Researcher: The surface this nanobody covers is mostly helical, with a strand and loops alongside, and belongs to a dual specificity protein phosphatase from Gammaproteobacteria.

The target sequence is: MDFVTDRLALGNAADAAGPPAAVTALLCVAAELDAPPAGLRFHKVPIIDFRPIPAPLLAEAVDWIEAQGPAERVLVYCNAGVGRSTSVVVAHLCVAQGMGFGQAVEFVARRRPHMSILPGLLTAIDRVRASRQR

The starting nanobody is: QVQLVESGGGLVRPGGSLRLSCAASGSISSLNAVGWYRQAPGKQRELVARILRSGITIYADSVKGRFTISRDNAKNAVYLQMNSLKPEDTAVYYCNALRLRRGREEYWGQGTQVTVSS

Computed backbone of the complex, before any changes:
């Protein structure tokens, strides 16, 4: 498990099953995973590995992360923690924090080695941005 | 540029109920999230409940099962139904909204007092 910001971490299914005390909320972004043991705030966005993320699901994930209060520390996870979870966090940095796509990928890669992104991620990010226009 | 106005606060006995309302100057359907924070004397402001544009709700553990947040887009309002009120629920309750358009924009109401006392 790696923190990419003070409030946002990336991890795998094992990290979510036994999260450190600093983690207060869990976002599962893997369609095949069940909810971890009870006790933490939890939400699931069912993203399919190795496939483009539908823009509505990506928007839901970004909105949920941003809707947590300033005292919350969110673990975003998938099975291995290097594809879907990292793609969602890149999208969050772009959509919610205004980073450029290349900047966001580099930011996550420095903090989560061996990360990848799902196919068509920039297109999905652009669709989320477009859906938020007046 | 979004103005939020709370109403419905007041004095209530333990075990009682109140319904808070938050009216927005713009369309609430354009906001990514709308919800409630509270601040008791001498404490930090804490999230109570939030409803996302998708309809997903988020609650603080201390209010789960007692409080219900809802949205009425036709009336352009968000409501907090507070049941089984306890003295520890005494606080100023603030409406809060998030817009995620070009970054994170956050808007606050001026607050409404809720006092739970014998």
């Amino acid at each position: 498990m790696d923190f990419v910001t003070d409030r946002l971490a990336l991890g795998n299914a094992a990290d979510a099953a036994g999260p450190p005390a600093a983690v207060t909320a869990l976002l599962c972004v893997a369609a095949e995973l069940d909810a971890p043991p009870a006790g933490l705030r939890f939400h699931k966005v069912p993203i399919i590995d190795f496939r483009p993320i539908p823009a509505p699901l990506l928007a839901e994930a970004v909105d949920w992360i941003e809707a947590q209060g300033p005292a919350e520390r969110v673990l975003v996870y998938c099975n291995a923690g290097v594809g879907r979870s990292t793609s969602v966090v890149v999208a969050h940095l772009c959509v919610a924090q205004g980073m450029g796509f290349g900047q966001a990928v580099e930011f996550v890669a420095r903090r989560r080695p061996h990360m990848s992104i799902l196919p068509g991620l920039l297109t999905a990010i652009d669709r989320v941005r477009a859906s938020r226009q007046r | 540029q979004v103005q939020l106005v709370e109403s419905g606060g007041g004095l209530v006995r333990p075990g009682g109920s109140l319904r808070l309302s938050c009216a927005a100057s713009g369309s609430i359907s354009s906001l990514n999230a709308v919800g409630w924070y509270r601040q008791a004397p001498g404490k930090q402001r804490e999230l109570v409940a939030r409803i996302l544009r998708s309809g997903i709700t988020i609650y603080a553990d201390s209010v789960k099962g007692r409080f219900t947040i809802s949205r009425d887009n036709a009336k352009n309002a968000v409501y907090l139904q507070m049941n089984s009120l306890k003295p520890e629920d005494t606080a100023v309750y603030y409406c809060n909204a998030l817009r995620l358009r070009r970054g994170r924009e956050e808007y606050w109401g001026q607050g409404t007092q809720v006092t739970v006392s014998s």

Numbering runs sequentially along each chain, without an antibody scheme. How do the two meet?

Modeller: Nothing here is measured: the structures and every effect on binding are a model's predictions. The binder's CDR1 and CDR2 lie against the target helix carrying Glu60, Asp63, Trp64, Glu66 and Ala67, with CDR2 extending to Arg41 and His43. CDR3 reaches from that helix toward the target's Ala96 and Arg132. Each candidate is compared with the incumbent, the best design so far.

Researcher: What about tyrosine in place of the binder's Asn32, with lysine in place of Gly103?

Modeller: Asn32 hydrogen-bonds to the target's Asp63, while Gly103 grazes its Val95 and Ala96. The pair is a large predicted loss, with no reliable bound structure. A bulky ring may not fit beside Asp63, or CDR3 may need glycine's flexibility.

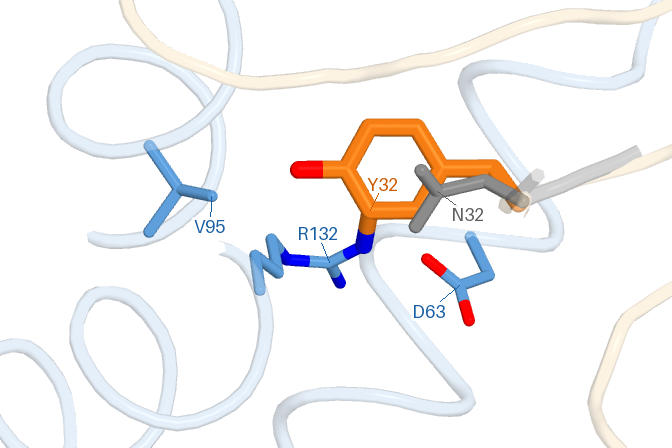
Tyrosine in place of Asn32 near target Asp63, Val95 and Arg132, with the old side chain gray, the new one orange and target residues blue. Throughout, dashed lines are the polar contacts of just the one model drawn; the description keeps to bonds found in a majority of the models.

Researcher: And arginine in place of Asn32, with histidine in place of Arg101?

Modeller: Asn32 has that bond to Asp63, and Arg101 brushes the target's Arg132 and Gln133. This candidate is expected to be a much weaker binder and cannot be placed with confidence. Arginine complements aspartate in charge but may be too long here, though the histidine could also be responsible.

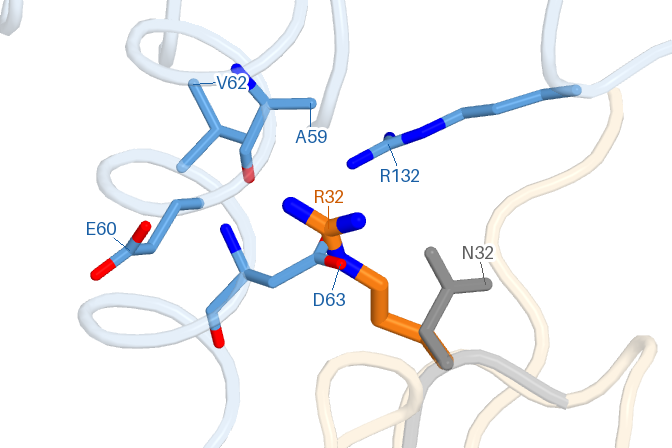
Arginine in place of Asn32, overlaid on the earlier pose, near target Glu60, Asp63 and Arg132.

Researcher: Suppose the binder has leucine in place of Ala33 and serine in place of Leu98.

Modeller: Both original residues lightly touch the target's Ala67, and Leu98 also its Glu66. The candidate comes out far behind in the prediction, its position uncertain. Crowding at 33 or lost hydrophobic bulk at 98 could explain it.

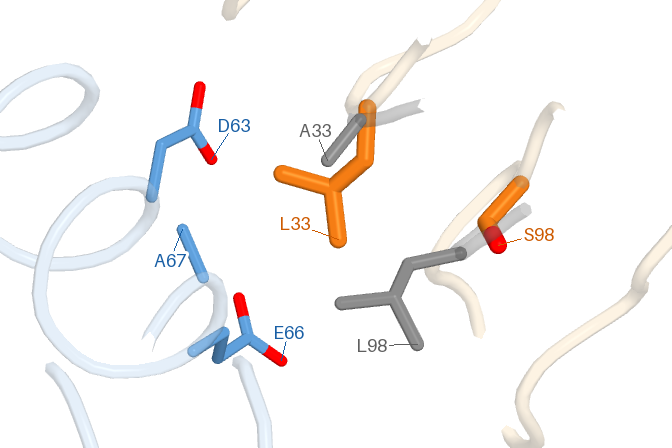
Leucine in place of Ala33 and serine in place of Leu98, near target Asp63, Glu66 and Ala67.

Researcher: What does phenylalanine in place of Leu98 do alone?

Modeller: Leu98 only skims the target's Glu66 and Ala67. Predicted binding is about the same, so the starting design stays. The ring rests against both residues, and the binder's Arg104 gains a hydrogen bond to the Glu66 backbone. There seems to be room for a ring, but little reward.

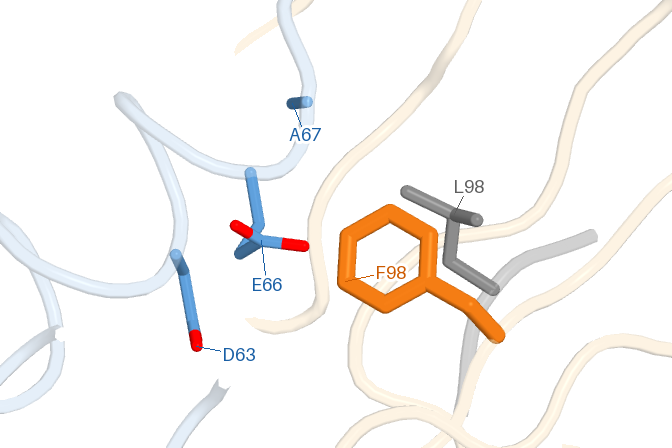
Phenylalanine in place of Leu98, near target Asp63, Glu66 and Ala67.

Researcher: How about tryptophan in place of the binder's Tyr59, with isoleucine in place of Leu100?

Modeller: Tyr59 grazes the target's Arg41, and Leu100 lies against its Glu66 and Arg132. Together the mutations are predicted to boost binding, and both enter the incumbent. Trp59 hydrogen-bonds through its backbone to Arg41. Ile100 keeps leucine's contacts, adds the target's Asp63, Val95 and Ala96, and makes a backbone hydrogen bond to Arg132. The binder's Arg101 also settles against Arg132, and Gly103 bonds to Val95, backbone to backbone. CDR3 may be better seated, but neither mutation can be credited alone.

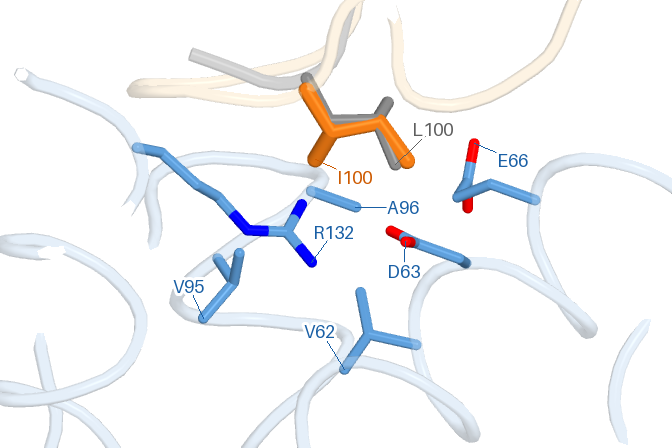
Isoleucine in place of Leu100, among target Asp63, Glu66, Val95, Ala96 and Arg132.

Researcher: And lysine in place of the binder's Arg102?

Modeller: Arg102 has slight contact with the target's Val95 and Gln133. The prediction is essentially level, so arginine stays. Lysine brushes only Gln133, and Gly103 loses its bond to Val95. Keeping the charge at a peripheral position probably disturbs little that matters.

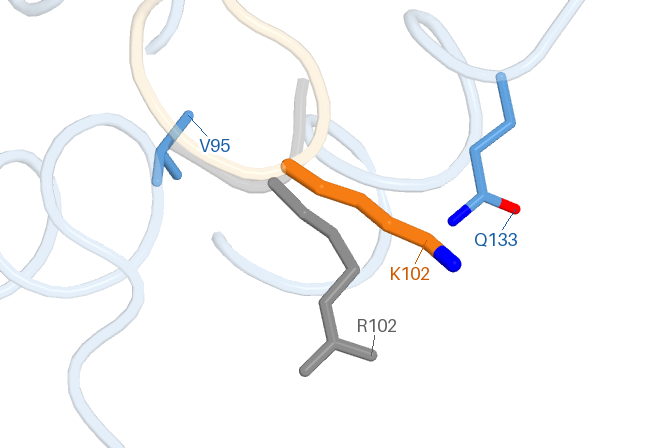
Lysine in place of Arg102, near target Val95 and Gln133.

Researcher: What happens with phenylalanine in place of Ile100?

Modeller: Ile100 contacts the target's Asp63, Glu66, Val95, Ala96 and Arg132, with a backbone bond to the last. The mutation is expected to enhance affinity and is carried forward. Phe100 retains only the packing against Asp63, Glu66 and Arg132. The binder's Leu98 closes on target Ala67, while Arg50 stops packing there and Asn32 loses its bond to Asp63. The contacts alone don't explain the gain; perhaps a flat ring better covers the carbon portions of those charged side chains.

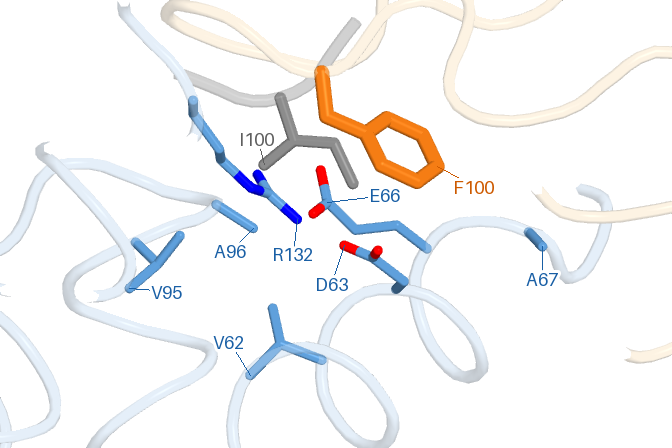
Phenylalanine in place of Ile100, among target Asp63, Glu66, Val95, Ala96 and Arg132.

Researcher: Consider methionine in place of the binder's Ile58, with serine in place of Leu98.

Modeller: Ile58 rests on the target's Arg41 and Trp64, and Leu98 on its Ala67. The result is a large predicted loss, without a dependable pose. Serine at 98 features in both this and an earlier steep drop, suggesting that the position needs hydrophobic bulk, although it never appears alone.

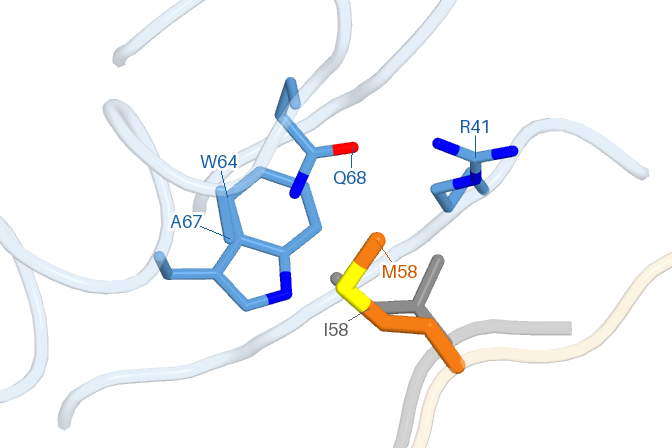
Methionine in place of Ile58, near target Arg41, Trp64, Ala67 and Gln68.

Researcher: What about serine in place of the binder's Arg101?

Modeller: The backbone of Arg101 hydrogen-bonds to the target's Gln133. Serine is predicted to diminish binding. It lacks that bond and merely grazes target Val95, although the binder's Arg50 and Ile58 gain packing on Ala67. Since serine has the same backbone atoms, arginine's side chain may help position the loop.

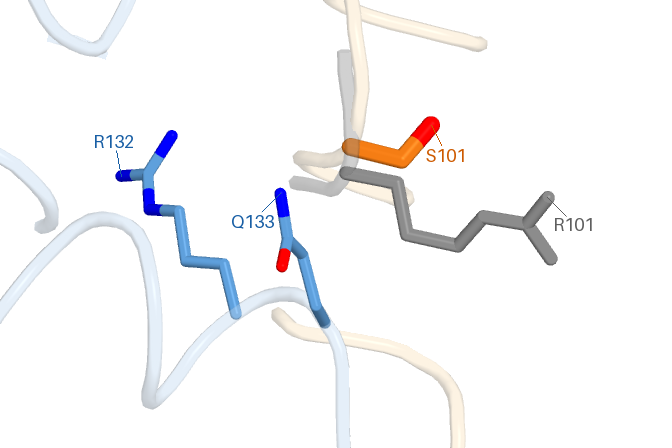
Serine in place of Arg101, near target Arg132 and Gln133.

Researcher: And histidine in place of Phe100?

Modeller: Phe100 sits against the target's Asp63, Glu66 and Arg132. Histidine is expected to reduce affinity sharply, and no convincing complex emerges. Leucine, isoleucine and phenylalanine are all accommodated here, so the site probably favors a hydrophobic side chain over a polar ring, despite the surrounding charges.

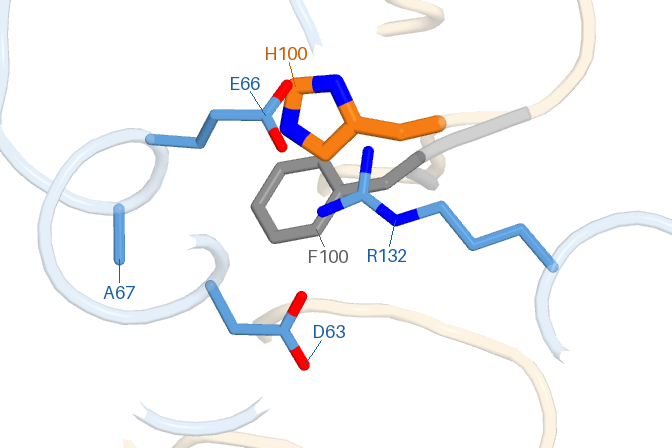
Histidine in place of Phe100, overlaid on the earlier pose, near target Asp63, Glu66 and Arg132.

Researcher: Take serine in place of the binder's Asn32, with leucine in place of Ile56.

Modeller: In the incumbent, Asn32 just brushes the target's Asp63, and Ile56 lies on its His43 and Glu60. This candidate comes out behind in the prediction. Ser32 has no lasting contact, Leu56 trades Glu60 for Trp64, and the binder's Leu98 no longer packs on Ala67. Either serine's shorter reach or leucine's different branching might loosen the fit.

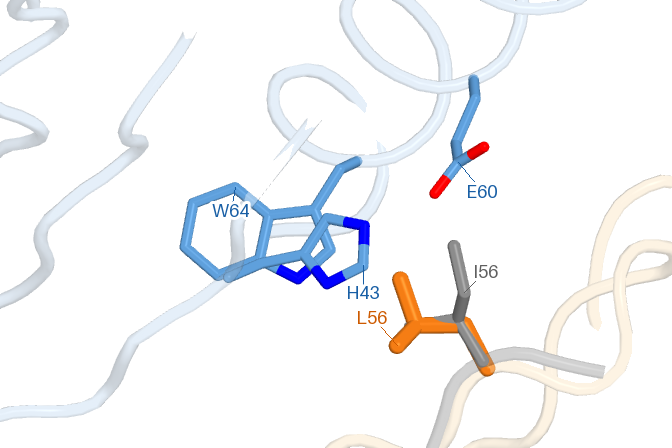
Leucine in place of Ile56, near target His43, Glu60 and Trp64.

Researcher: How does phenylalanine in place of the binder's Arg50 fare, with histidine in place of Trp59?

Modeller: Arg50 hydrogen-bonds to the backbone of target Ala67, and Trp59 now only skims Arg41. The pair is predicted to diminish binding greatly, leaving the placement unresolved. Phenylalanine's side chain cannot donate that hydrogen bond, a plausible cause, though histidine may contribute.

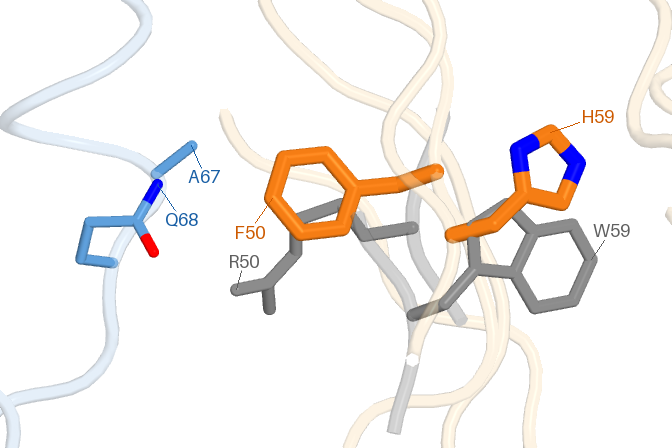
Phenylalanine in place of Arg50 and histidine in place of Trp59, with target Ala67 and Gln68.

Researcher: What about arginine in place of the binder's Ser54?

Modeller: Ser54 makes no steady contact with the target. Predicted affinity hardly moves, and the incumbent stands. The arginine finds no lasting partner either, so it probably stays in solvent.

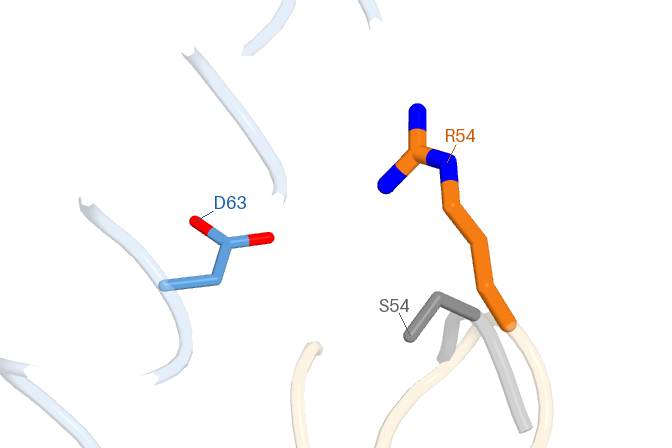
Arginine in place of Ser54, with target Asp63.

Researcher: And tyrosine in place of the binder's Leu52, with lysine in place of Phe100?

Modeller: Leu52 lies against the target's Asp63 and Ala67, and Phe100 against Asp63, Glu66 and Arg132. The candidate is expected to be a far weaker binder, with no trustworthy pose. Lysine's charge may be unwelcome at 100, consistent with the histidine result, but tyrosine could also crowd the helix.

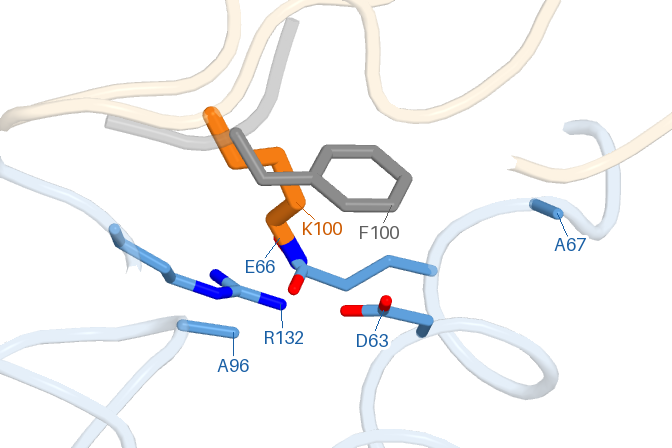
Lysine in place of Phe100, overlaid on the earlier pose, near target Asp63, Glu66 and Arg132.

Researcher: Suppose arginine in place of Ser54 comes with aspartate in place of Gly55.

Modeller: Neither original binder residue holds a contact with the target. The combination is a predicted gain and becomes the incumbent. Arg54 now forms a salt bridge with the target's Glu60, while Asp55 has no steady contact. Since arginine alone makes no difference, aspartate may shape the CDR2 turn so that it can reach. No candidate carries the aspartate alone.

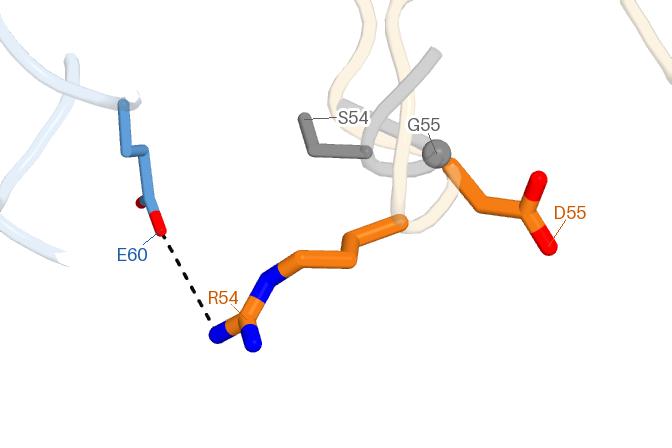
Arginine in place of Ser54 and aspartate in place of Gly55, with target Glu60.

Researcher: What about proline in place of the binder's Ile56, with tyrosine in place of Leu98?

Modeller: Ile56 covers the target's His43 and Glu60, and Leu98 its Ala67. These mutations are expected to reduce affinity severely, and the binding arrangement is uncertain. Proline may distort CDR2. Phenylalanine is tolerated at 98 in the starting design, so size alone is a weaker explanation, though tyrosine's hydroxyl could interfere.

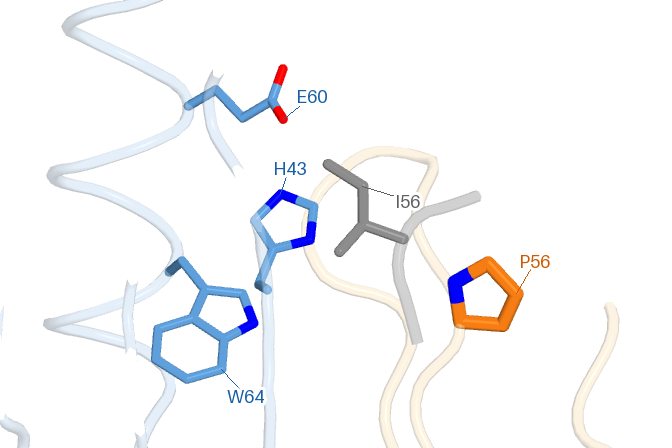
Proline in place of Ile56, overlaid on the earlier pose, near target His43, Glu60 and Trp64.

Researcher: Which design is best overall?

Modeller: The one carrying Arg54, Asp55, Trp59 and Phe100. It comes out far ahead of the start in the prediction, with a confidently modelled interface.

Its sequence is: QVQLVESGGGLVRPGGSLRLSCAASGSISSLNAVGWYRQAPGKQRELVARILRRDITIWADSVKGRFTISRDNAKNAVYLQMNSLKPEDTAVYYCNALRFRRGREEYWGQGTQVTVSS

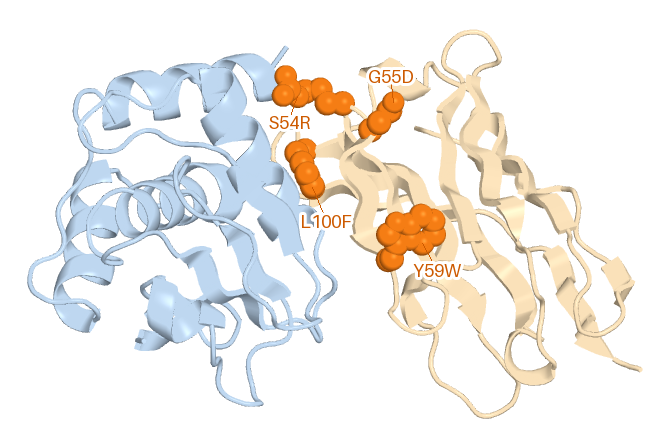
The final complex, with the target pale blue, the binder pale orange and side chains that differ from the start as orange spheres.

Researcher: So what does this target want from a binder?

Modeller: The predictions favor hydrophobic packing along the helix, edged with polar bonds. The clearest preference is at binder position 100, where phenylalanine does best against the target's Asp63, Glu66 and Arg132. The binder's aliphatic Leu52, Ile58 and Leu98 surround target Ala67, the first two also meeting Trp64, while Ile56 covers His43 and Glu60.

Among the binder's polar residues, the favored design has Asn32 bonded once more to Asp63, and Arg50 and Arg104 bonded to the backbones of Ala67 and Glu66. Arg101 keeps its backbone bond to Gln133, and Arg54, accompanied by Asp55, pairs with Glu60.

The predictions argue against histidine at 100 and serine at 101. Less certainly, since these mutations come in pairs, they discourage lysine at 100, serine at 98, proline at 56, and aromatic or much larger replacements at 32, 33, 50 and 52.